# An Antibody on a Charged Helical Face of Initiation Factor IF-3

## The helical face and the starting antibody

The surface covered by this antibody is built mostly from exposed faces of helices, with a few loop residues at its edges. It is strongly charged, with arginines lying close to aspartates and glutamates, but it also has small apolar patches where a greasy side chain can find cover. A binder here has to answer both characters at once.

The target is translation initiation factor IF-3 from Pseudomonadota, a protein that helps bacterial ribosomes begin translation at the correct start; the sequence used may be only one domain of it. The binder is an antibody Fv, a paired heavy-chain and light-chain variable region. Every structure and every binding outcome described below was computed from modelled complexes, not measured.

Target sequence: MPNAEPPVCKIIDLGKLKYQSRKKASETRRKQKTFEVKEIKIRPNIDTHDYTVKMRAVARFLDEGDKVRITLRFRGREMAHQDLGMKLLEHVKRDSANIAKIESEPKLEGRQMMMILAPR

Starting antibody: VH: QVQLVESGGGVVQPGRSLRLSCAASGFTFSDYAMHWVRQTPDRGLEWVAIIYDDGNLKFYADSVKGRFTISRDNYKNTLYLQMNSLRAEDTAVYFCARAMKVRGSKWLMEYWGQGTLVTVSS VL: DIQMTQSPSTLSASVGDRVTITCRASQSVSNYLAWYQQKPGKAPKLLIYKASNLHTGVPSRFSGSGSGTEFTLTISGLQPDDFVTYYCLQAYDTPTFGQGTKVEIK

Structure prediction before any mutation:
């Protein structure tokens, strides 16, 4: 089999070497993905269709390695239904269990409830 | 060698049900999400459903939601598609496909079976 | 749903030609784009994933480029087996396929 490896001895152009070094550093920085926390907003009375759309987005973000903050905001009369919000976030937790770990459990803070999911 | 073999296709009347199976071999079935995709000459390729590794997370195309159920048996290395309330527009060749495991690619179909024909006609 | 439009629908070419197939998305799909080849009577075969990555076993004459809303598949040096149909797929959201491009021998 012919050896495809070229000779390693090369003429070095100092200007080209500096350019290649800067380019390699930039490429390394780009490849070193900064994982983000993506926010998904859900209403307490979300319907099945919109829930499915949100869960598809959650799954995609986790598959990419991002964390997901799920935020449930109460408006007016909805504050009387905090148990509904908790049940919804527990449902999200169950549906995502095999693709996510719970980094922050569901917690009410002011007028919103939130949780944070991290990739498994 | 990754192998996916669909079965269960046939001719059925509208409103009836049919269950498709996809036998998997040559890889660790329980490590992969799985898809169903269908194809007709006039509408081309249409994604139908995905089921995640352990079977708990599933998503469906709007055209089949409420009528079709994707499931899997990781012990038998078998993927299923239960098709209820079949319509003429469900006539297609149905493929099962293994999802990629590359980051961010779980919704891409990597390896496909050869397909099974479902014909829904009066 | 995100609509995927391929152009051309049919492409006539000769063995050895370089051809380009375009796929356009109705909204940005980032780089969640794959290309498939399908021979008559067979299942689709993955060629390119994540817009530009060559799948295992696919000849290097196939290449993909693009991001956002416009993507291309290039075949440099068409071979007899390449005169078949090609599909793009976006997987940014609910997966949707383009309508296909048939490459025919001139």
């Amino acid at each position: 089999m012919p050896n495809a490896e070229p000779p390693v001895c090369k003429i070095i152009d100092l200007g080209k070497l500096k350019y290649q070094s800067r380019k390699k550093a930039s490429e390394t920085r780009r490849k070193q993905k900064t994982f983000e926390v993506k926010e998904i907003k859900i209403r307490p009375n979300i319907d099945t269709h919109d829930y499915t759309v949100k869960m598809r987005a959650v799954a995609r973000f986790l598959d990419e390695g991002d964390k997901v903050r799920i935020t449930l905001r109460f408006r007016g009369r909805e504050m009387a239904h905090q148990d509904l919000g908790m049940k919804l976030l527990e449902h999200v937790k169950r549906d995502s269990a095999n693709i996510a770990k719970i980094e922050s459990e569901p917690k009410l803070e002011g007028r919103q409830m939130m949780m944070i999911l991290a990739p498994r | 060698q990754v192998q996916l073999v669909e079965s269960g296709g046939g001719v059925v009347q509208p409103g009836r049900s049919l269950r498709l199976s996809c036998a998997a071999s040559g890889f660790t079935f329980s490590d992969y999400a799985m898809h169903w995709v269908r194809q007709t000459p006039d509408r081309g390729l249409e994604w139908v459903a995905i089921i995640y590794d352990d079977g708990n997370l599933k998503f469906y195309a709007d055209s089949v939601k409420g009528r079709f159920t994707i499931s899997r048996d990781n012990y038998k290395n078998t993927l299923y598609l239960q098709m209820n309330s079949l319509r003429a527009e469900d006539t297609a060749v149905y493929f099962c496909a293994r999802a990629m495991k590359v980051r961010g690619s779980k919704w891409l179909m990597e390896y496909w079976g050869q397909g099974t024909l479902v014909t829904v006609s009066s | 749903d995100i609509q995927m439009t391929q152009s051309p629908s049919t492409l006539s070419a000769s063995v050895g030609d370089r051809v380009t197939i375009t796929c356009r998305a109705s909204q940005s799909v980032s780089n969640y784009l794959a290309w498939y080849q399908q021979k008559p009577g067979k299942a689709p075969k993955l060629l390119i994933y994540k817009a530009s990555n060559l799948h295992t076993g696919v000849p290097s004459r196939f290449s993909g480029s693009g991001s956002g809303t416009e993507f291309t598949l290039t075949i440099s040096g068409l071979q007899p087996d390449d005169f078949v149909t090609y599909y793009c797929l976006q997987a940014y959201d609910t997966p949707t396929f383009g309508q296909g491009t048939k490459v025919e021998i001139k």

Residues are numbered sequentially along each chain, not by an antibody numbering scheme.

In the starting model, heavy-chain CDR-H2 lay over two parts of the target. Phe59 packed on Thr52, Met55 and Arg56, while Tyr52 and Asp54 reached Ile99 and Asn98. Heavy-chain CDR-H3 ran along Asp63 and Glu64, held partly by hydrogen bonds from its own backbone. The light chain met Arg56, Arg60 and Glu64. Each variant below carried one substitution and was compared with the template, meaning the best design up to that point.

## Heavy-chain loops over Ile99 and Asp63

The first variant was heavy-chain L57F. Leu57, in CDR-H2, made only light contact with the target's Ala59, Asp95 and Ile99. The variant was a poorer predicted binder, and the template was kept. The model gave no reliable placement for Phe57, so its contacts cannot be described; the larger aromatic ring may simply have been too bulky for this spot.

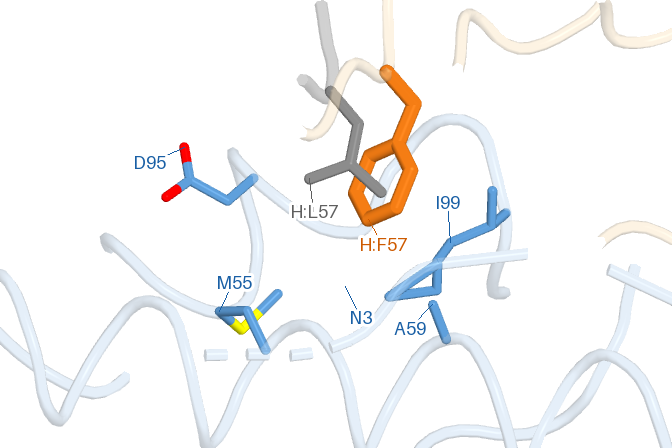
Heavy-chain L57F in close-up, with the old side chain gray, the new one orange and target residues Asn3, Met55, Ala59, Asp95 and Ile99 blue. The close-ups each come from a single predicted structure, whose polar contacts are dashed; the text follows the consensus of the predictions, so the two can differ.

Next came heavy-chain K106P, in CDR-H3. The backbone of Lys106 formed a hydrogen bond to the target's Asp63. Computed binding went down, leaving the template unchanged. Where Pro106 would sit was uncertain, but proline's ring restricts the backbone, which could have disturbed a loop that relies on backbone bonding.

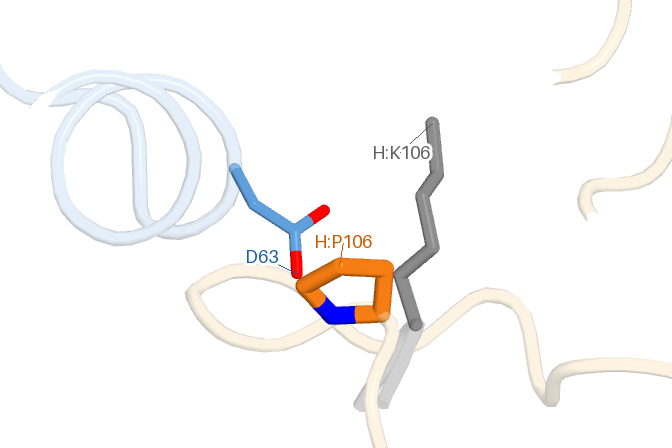
Heavy-chain K106P laid onto the template's pose, with target residue Asp63.

A second substitution at position 57, heavy-chain L57S, replaced the same lightly touching leucine with a small polar residue. Predicted affinity was lower, and Leu57 stayed. Ser57 could not be placed with confidence. A likely reason is that serine offers too little apolar surface to sit beside Ile99.

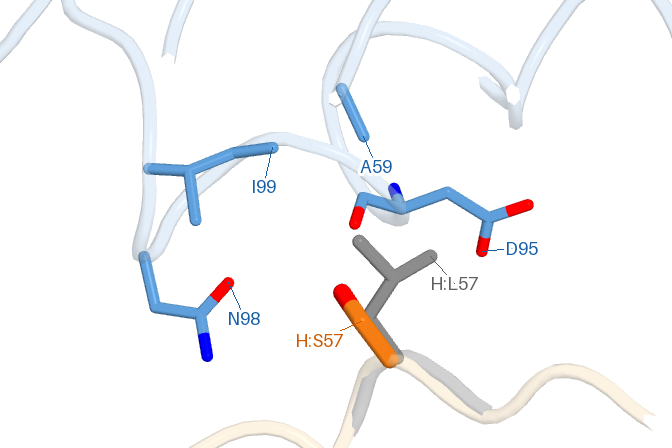
Heavy-chain L57S laid onto the template's pose, with target residues Ala59, Asp95, Asn98 and Ile99.

## Arg56 and Ile99 from both chains

Light-chain D93Y changed a CDR-L3 residue. Asp93 formed a salt bridge with the target's Arg56, a pairing of opposite charges. By the score the variant was inferior, so the template still carried Asp93. The pose around Tyr93 was not dependable, yet the loss of a negative charge facing an arginine is a plausible cause.

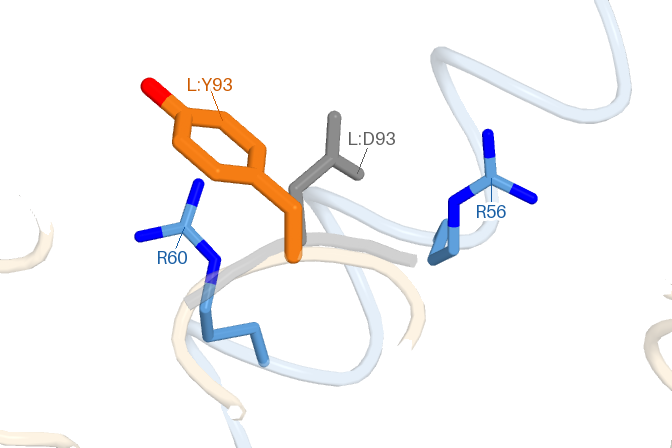
Light-chain D93Y laid onto the template's pose, with target residues Arg56 and Arg60.

Heavy-chain Y52M returned to CDR-H2, where Tyr52 packed against the target's Ile99. The modelled interaction became weaker, and the substitution was not carried forward. No trustworthy contacts emerged for Met52. Methionine is also apolar, so greasiness alone does not seem to be enough; the flat aromatic ring may suit this position better.

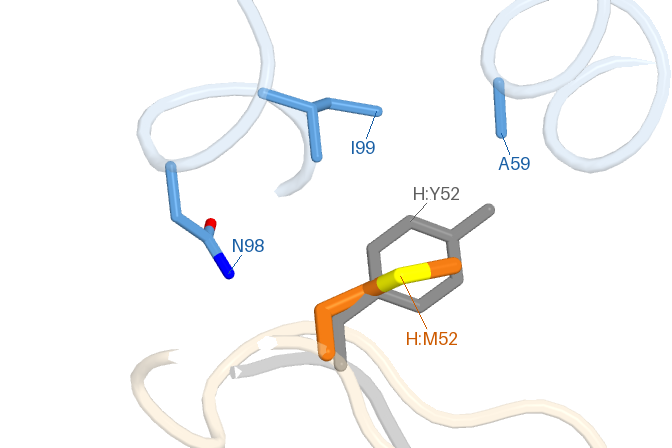
Heavy-chain Y52M in close-up, with target residues Ala59, Asn98 and Ile99.

In heavy-chain W107M, the residue replaced was a large CDR-H3 tryptophan that packed on the target's Arg56. The variant was a far better predicted binder and became the new template. Met107 itself kept no steady contact with the target. Contacts appeared elsewhere instead: heavy-chain Leu57 packed on Asp95, heavy-chain Lys106 on Asp63, and light-chain Tyr32 on Arg60. One reading is that the smaller side chain let its neighbours settle closer to the target.

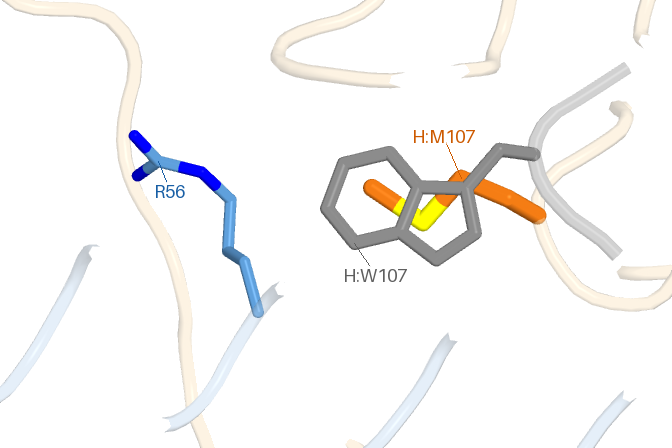
Heavy-chain W107M in close-up, with target residue Arg56.

## The Glu64 and Asn98 contacts

Heavy-chain R103G was tried on this template. Arg103, in CDR-H3, packed on the target's Phe35 and Glu64. Computed binding went down sharply, and Arg103 was retained. The model was unsure of the region around Gly103, but glycine has no side chain with which to cover Phe35 or offer a positive charge to Glu64, which probably explains much of the loss.

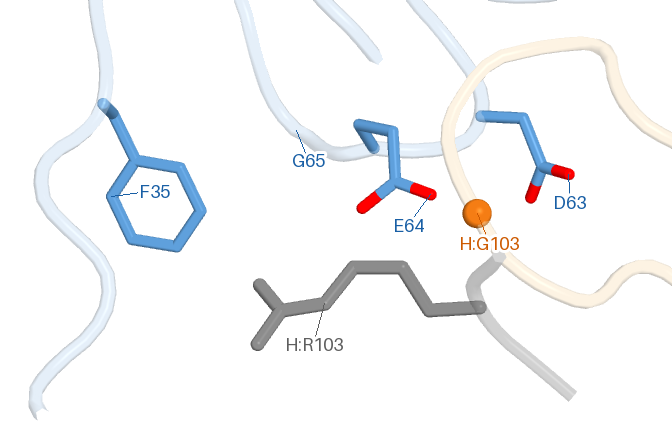
Heavy-chain R103G laid onto the template's pose, with target residues Phe35, Asp63, Glu64 and Gly65.

Heavy-chain D54K reversed a charge in CDR-H2. Asp54 packed on the target's Asn98 and was hydrogen-bonded to it through both its backbone and its side chain. Predicted affinity was higher, and the variant took over as template. Lys54 still packed on Asn98, though the hydrogen bonds were no longer seen and its positive charge sat near the target's Arg120, normally an unfavorable pairing. Nearby, Leu57 now packed on Ile99, while heavy-chain Asp53 lost its packing on Asn98. These mixed changes do not clearly account for the gain.

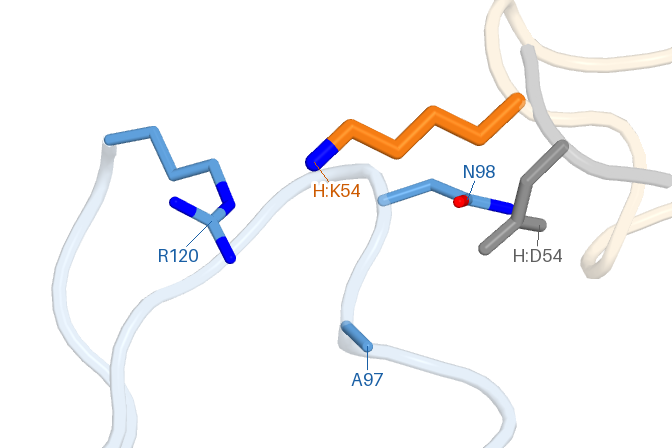
Heavy-chain D54K in close-up, with target residues Ala97, Asn98 and Arg120.

## The helix from Thr52 to Glu64

Heavy-chain F59Y added a single hydroxyl group to a CDR-H2 ring. Phe59 packed on the target's Thr52, Met55 and Arg56. The modelled interaction grew much weaker, and the template kept its phenylalanine. Tyr59 had no well-defined pose. Since the aromatic ring was preserved, the added polar group is the natural suspect, perhaps poorly tolerated in packing that includes Met55.

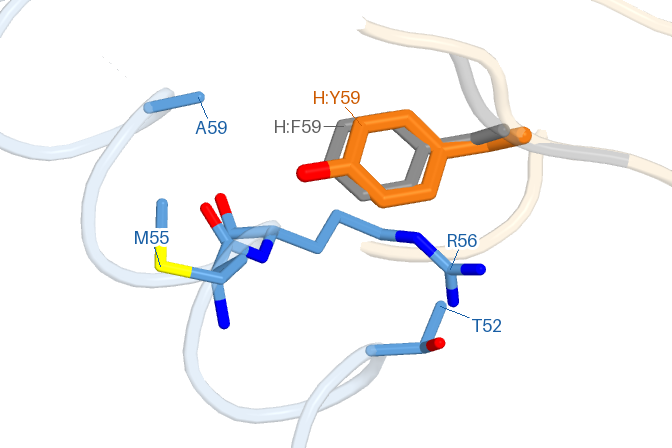
Heavy-chain F59Y in close-up, with target residues Thr52, Met55, Arg56 and Ala59.

On the light chain, Y32W enlarged an aromatic residue in CDR-L1. Tyr32 packed on the target's Arg60 and Glu64 and also formed a hydrogen bond to Glu64. Predicted binding was essentially unchanged, so the template stayed as it was. Trp32 kept all of those contacts and added packing on Asp63. The extra contact evidently brought no clear predicted benefit.

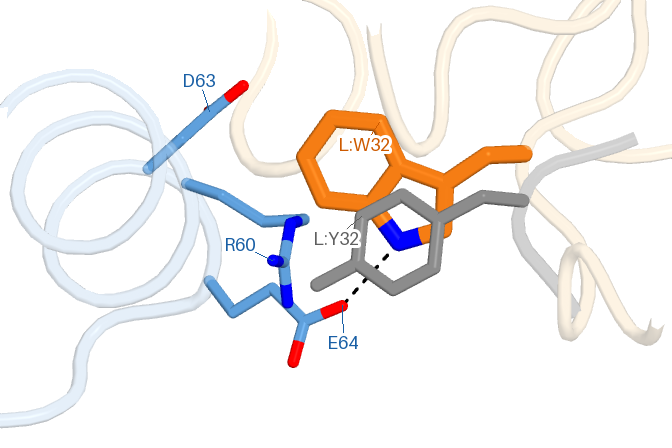
Light-chain Y32W in close-up, with target residues Arg60, Asp63 and Glu64.

## Ile99, the outer loops and Glu64

Heavy-chain L57D placed an acidic residue at position 57, where Leu57 in the current template packed on the target's Ile99. The variant was a much poorer predicted binder and was set aside. Asp57 had no pose firm enough to interpret. A charged group is a poor partner for isoleucine, and the target's own Asp95 is close by, so like-charge repulsion may have added to the problem.

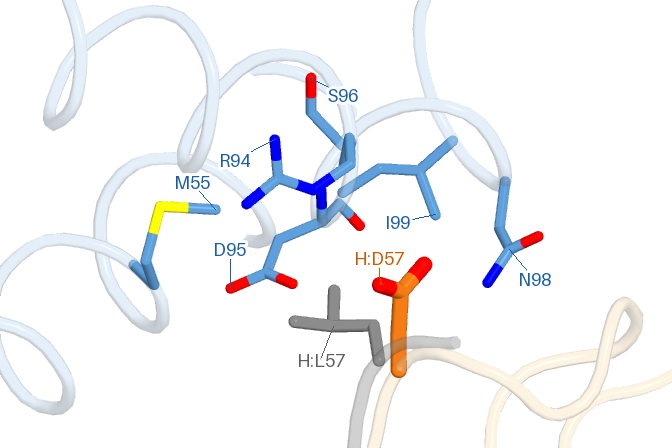
Heavy-chain L57D laid onto the template's pose, with target residues Met55, Arg94, Asp95, Ser96, Asn98 and Ile99.

Heavy-chain D31S altered CDR-H1. Asp31 had no steady contact with the target. The score barely distinguished the variant from the template, which was left alone. Ser31 made no steady contact either, and a residue that does not touch the target would be expected to matter little.

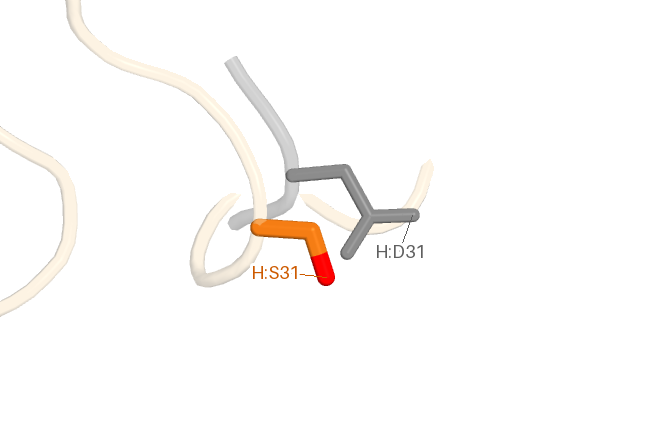
Heavy-chain D31S in close-up, with no target residue near enough to be drawn.

Heavy-chain L57K put a long, positively charged side chain where Leu57 packed on Ile99. Computed binding fell by a large margin, and leucine remained in the template. Lys57 was not confidently placed. Asp95 lies nearby as a possible partner of opposite charge, but that evidently did not make up for losing an apolar residue beside Ile99.

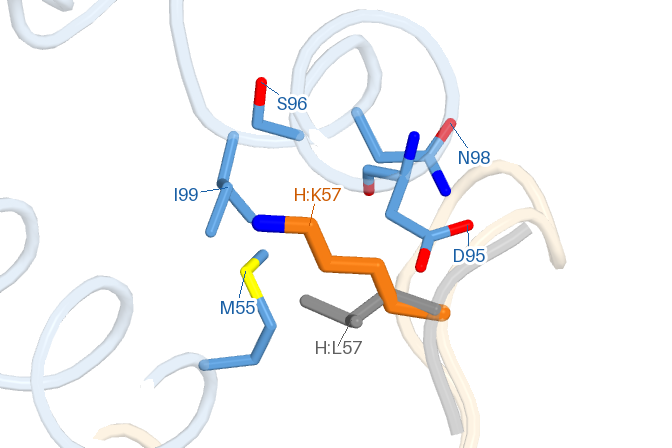
Heavy-chain L57K laid onto the template's pose, with target residues Met55, Asp95, Ser96, Asn98 and Ile99.

Light-chain Y32S then replaced the CDR-L1 tyrosine that packed on the target's Arg60 and Glu64 and hydrogen-bonded to Glu64. This variant was superior by the score and became the template. Ser32 made only slight contact with Glu64, so the contacts do not explain the improvement. They do suggest that a large aromatic residue is not needed here.

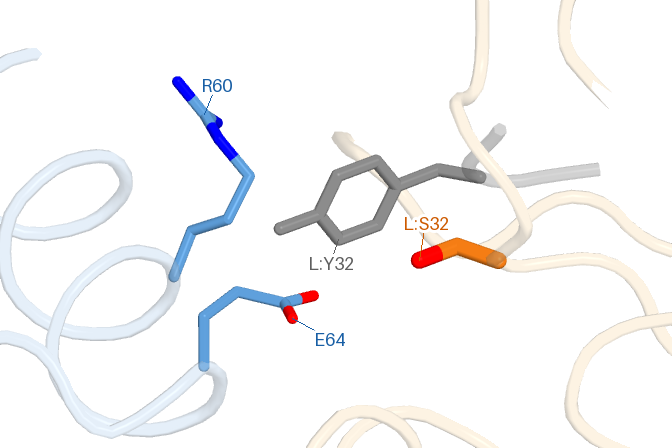
Light-chain Y32S in close-up, with target residues Arg60 and Glu64.

## The complete interface

The best design overall was therefore the last template, carrying heavy-chain W107M/D54K and light-chain Y32S. It was a far better predicted binder than the starting antibody, and its interface was modelled with confidence.

Final antibody: VH: QVQLVESGGGVVQPGRSLRLSCAASGFTFSDYAMHWVRQTPDRGLEWVAIIYDKGNLKFYADSVKGRFTISRDNYKNTLYLQMNSLRAEDTAVYFCARAMKVRGSKMLMEYWGQGTLVTVSS VL: DIQMTQSPSTLSASVGDRVTITCRASQSVSNSLAWYQQKPGKAPKLLIYKASNLHTGVPSRFSGSGSGTEFTLTISGLQPDDFVTYYCLQAYDTPTFGQGTKVEIK

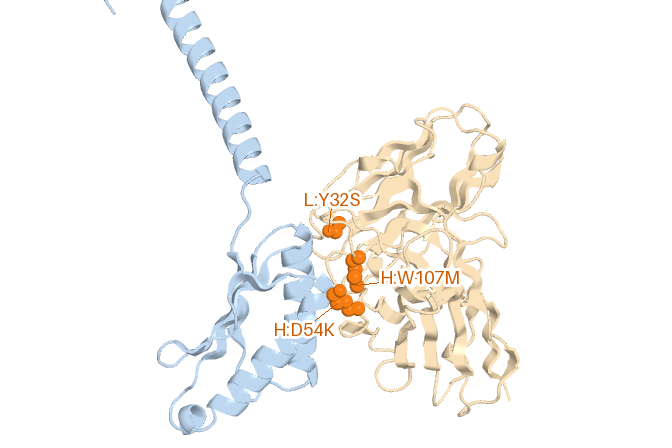
The whole final complex, with the target pale blue, the binder pale orange and the side chains that differ from the start shown as orange spheres.

In this model, heavy-chain Leu57 packed on Met55, Asp95, Asn98 and Ile99, far more than at the start, and heavy-chain Asp53 formed a salt bridge with Arg120.

## What this target wants from a binder

The predictions favor an apolar, mid-sized side chain at heavy-chain position 57, against Ile99. Leucine outperformed a larger ring, a small polar residue and both charges. They also favor aromatic rings at heavy-chain positions 52 and 59, with position 59 kept free of a hydroxyl.

Charge should be matched to its partner: an acid at light-chain 93 for Arg56, and arginine at heavy-chain 103 beside Glu64 and Phe35. Along Asp63, the CDR-H3 backbone does much of the bonding, so proline at position 106 is best avoided.

Bulk is not always useful. Methionine was favored over tryptophan at heavy-chain 107, and serine over tyrosine at light-chain 32, although both made less contact with the target. Lysine at heavy-chain 54 was also favored, for reasons that remain unclear given the nearby Arg120. It and the light-chain serine were tested only after W107M was in place, so their predicted benefit may depend on that background.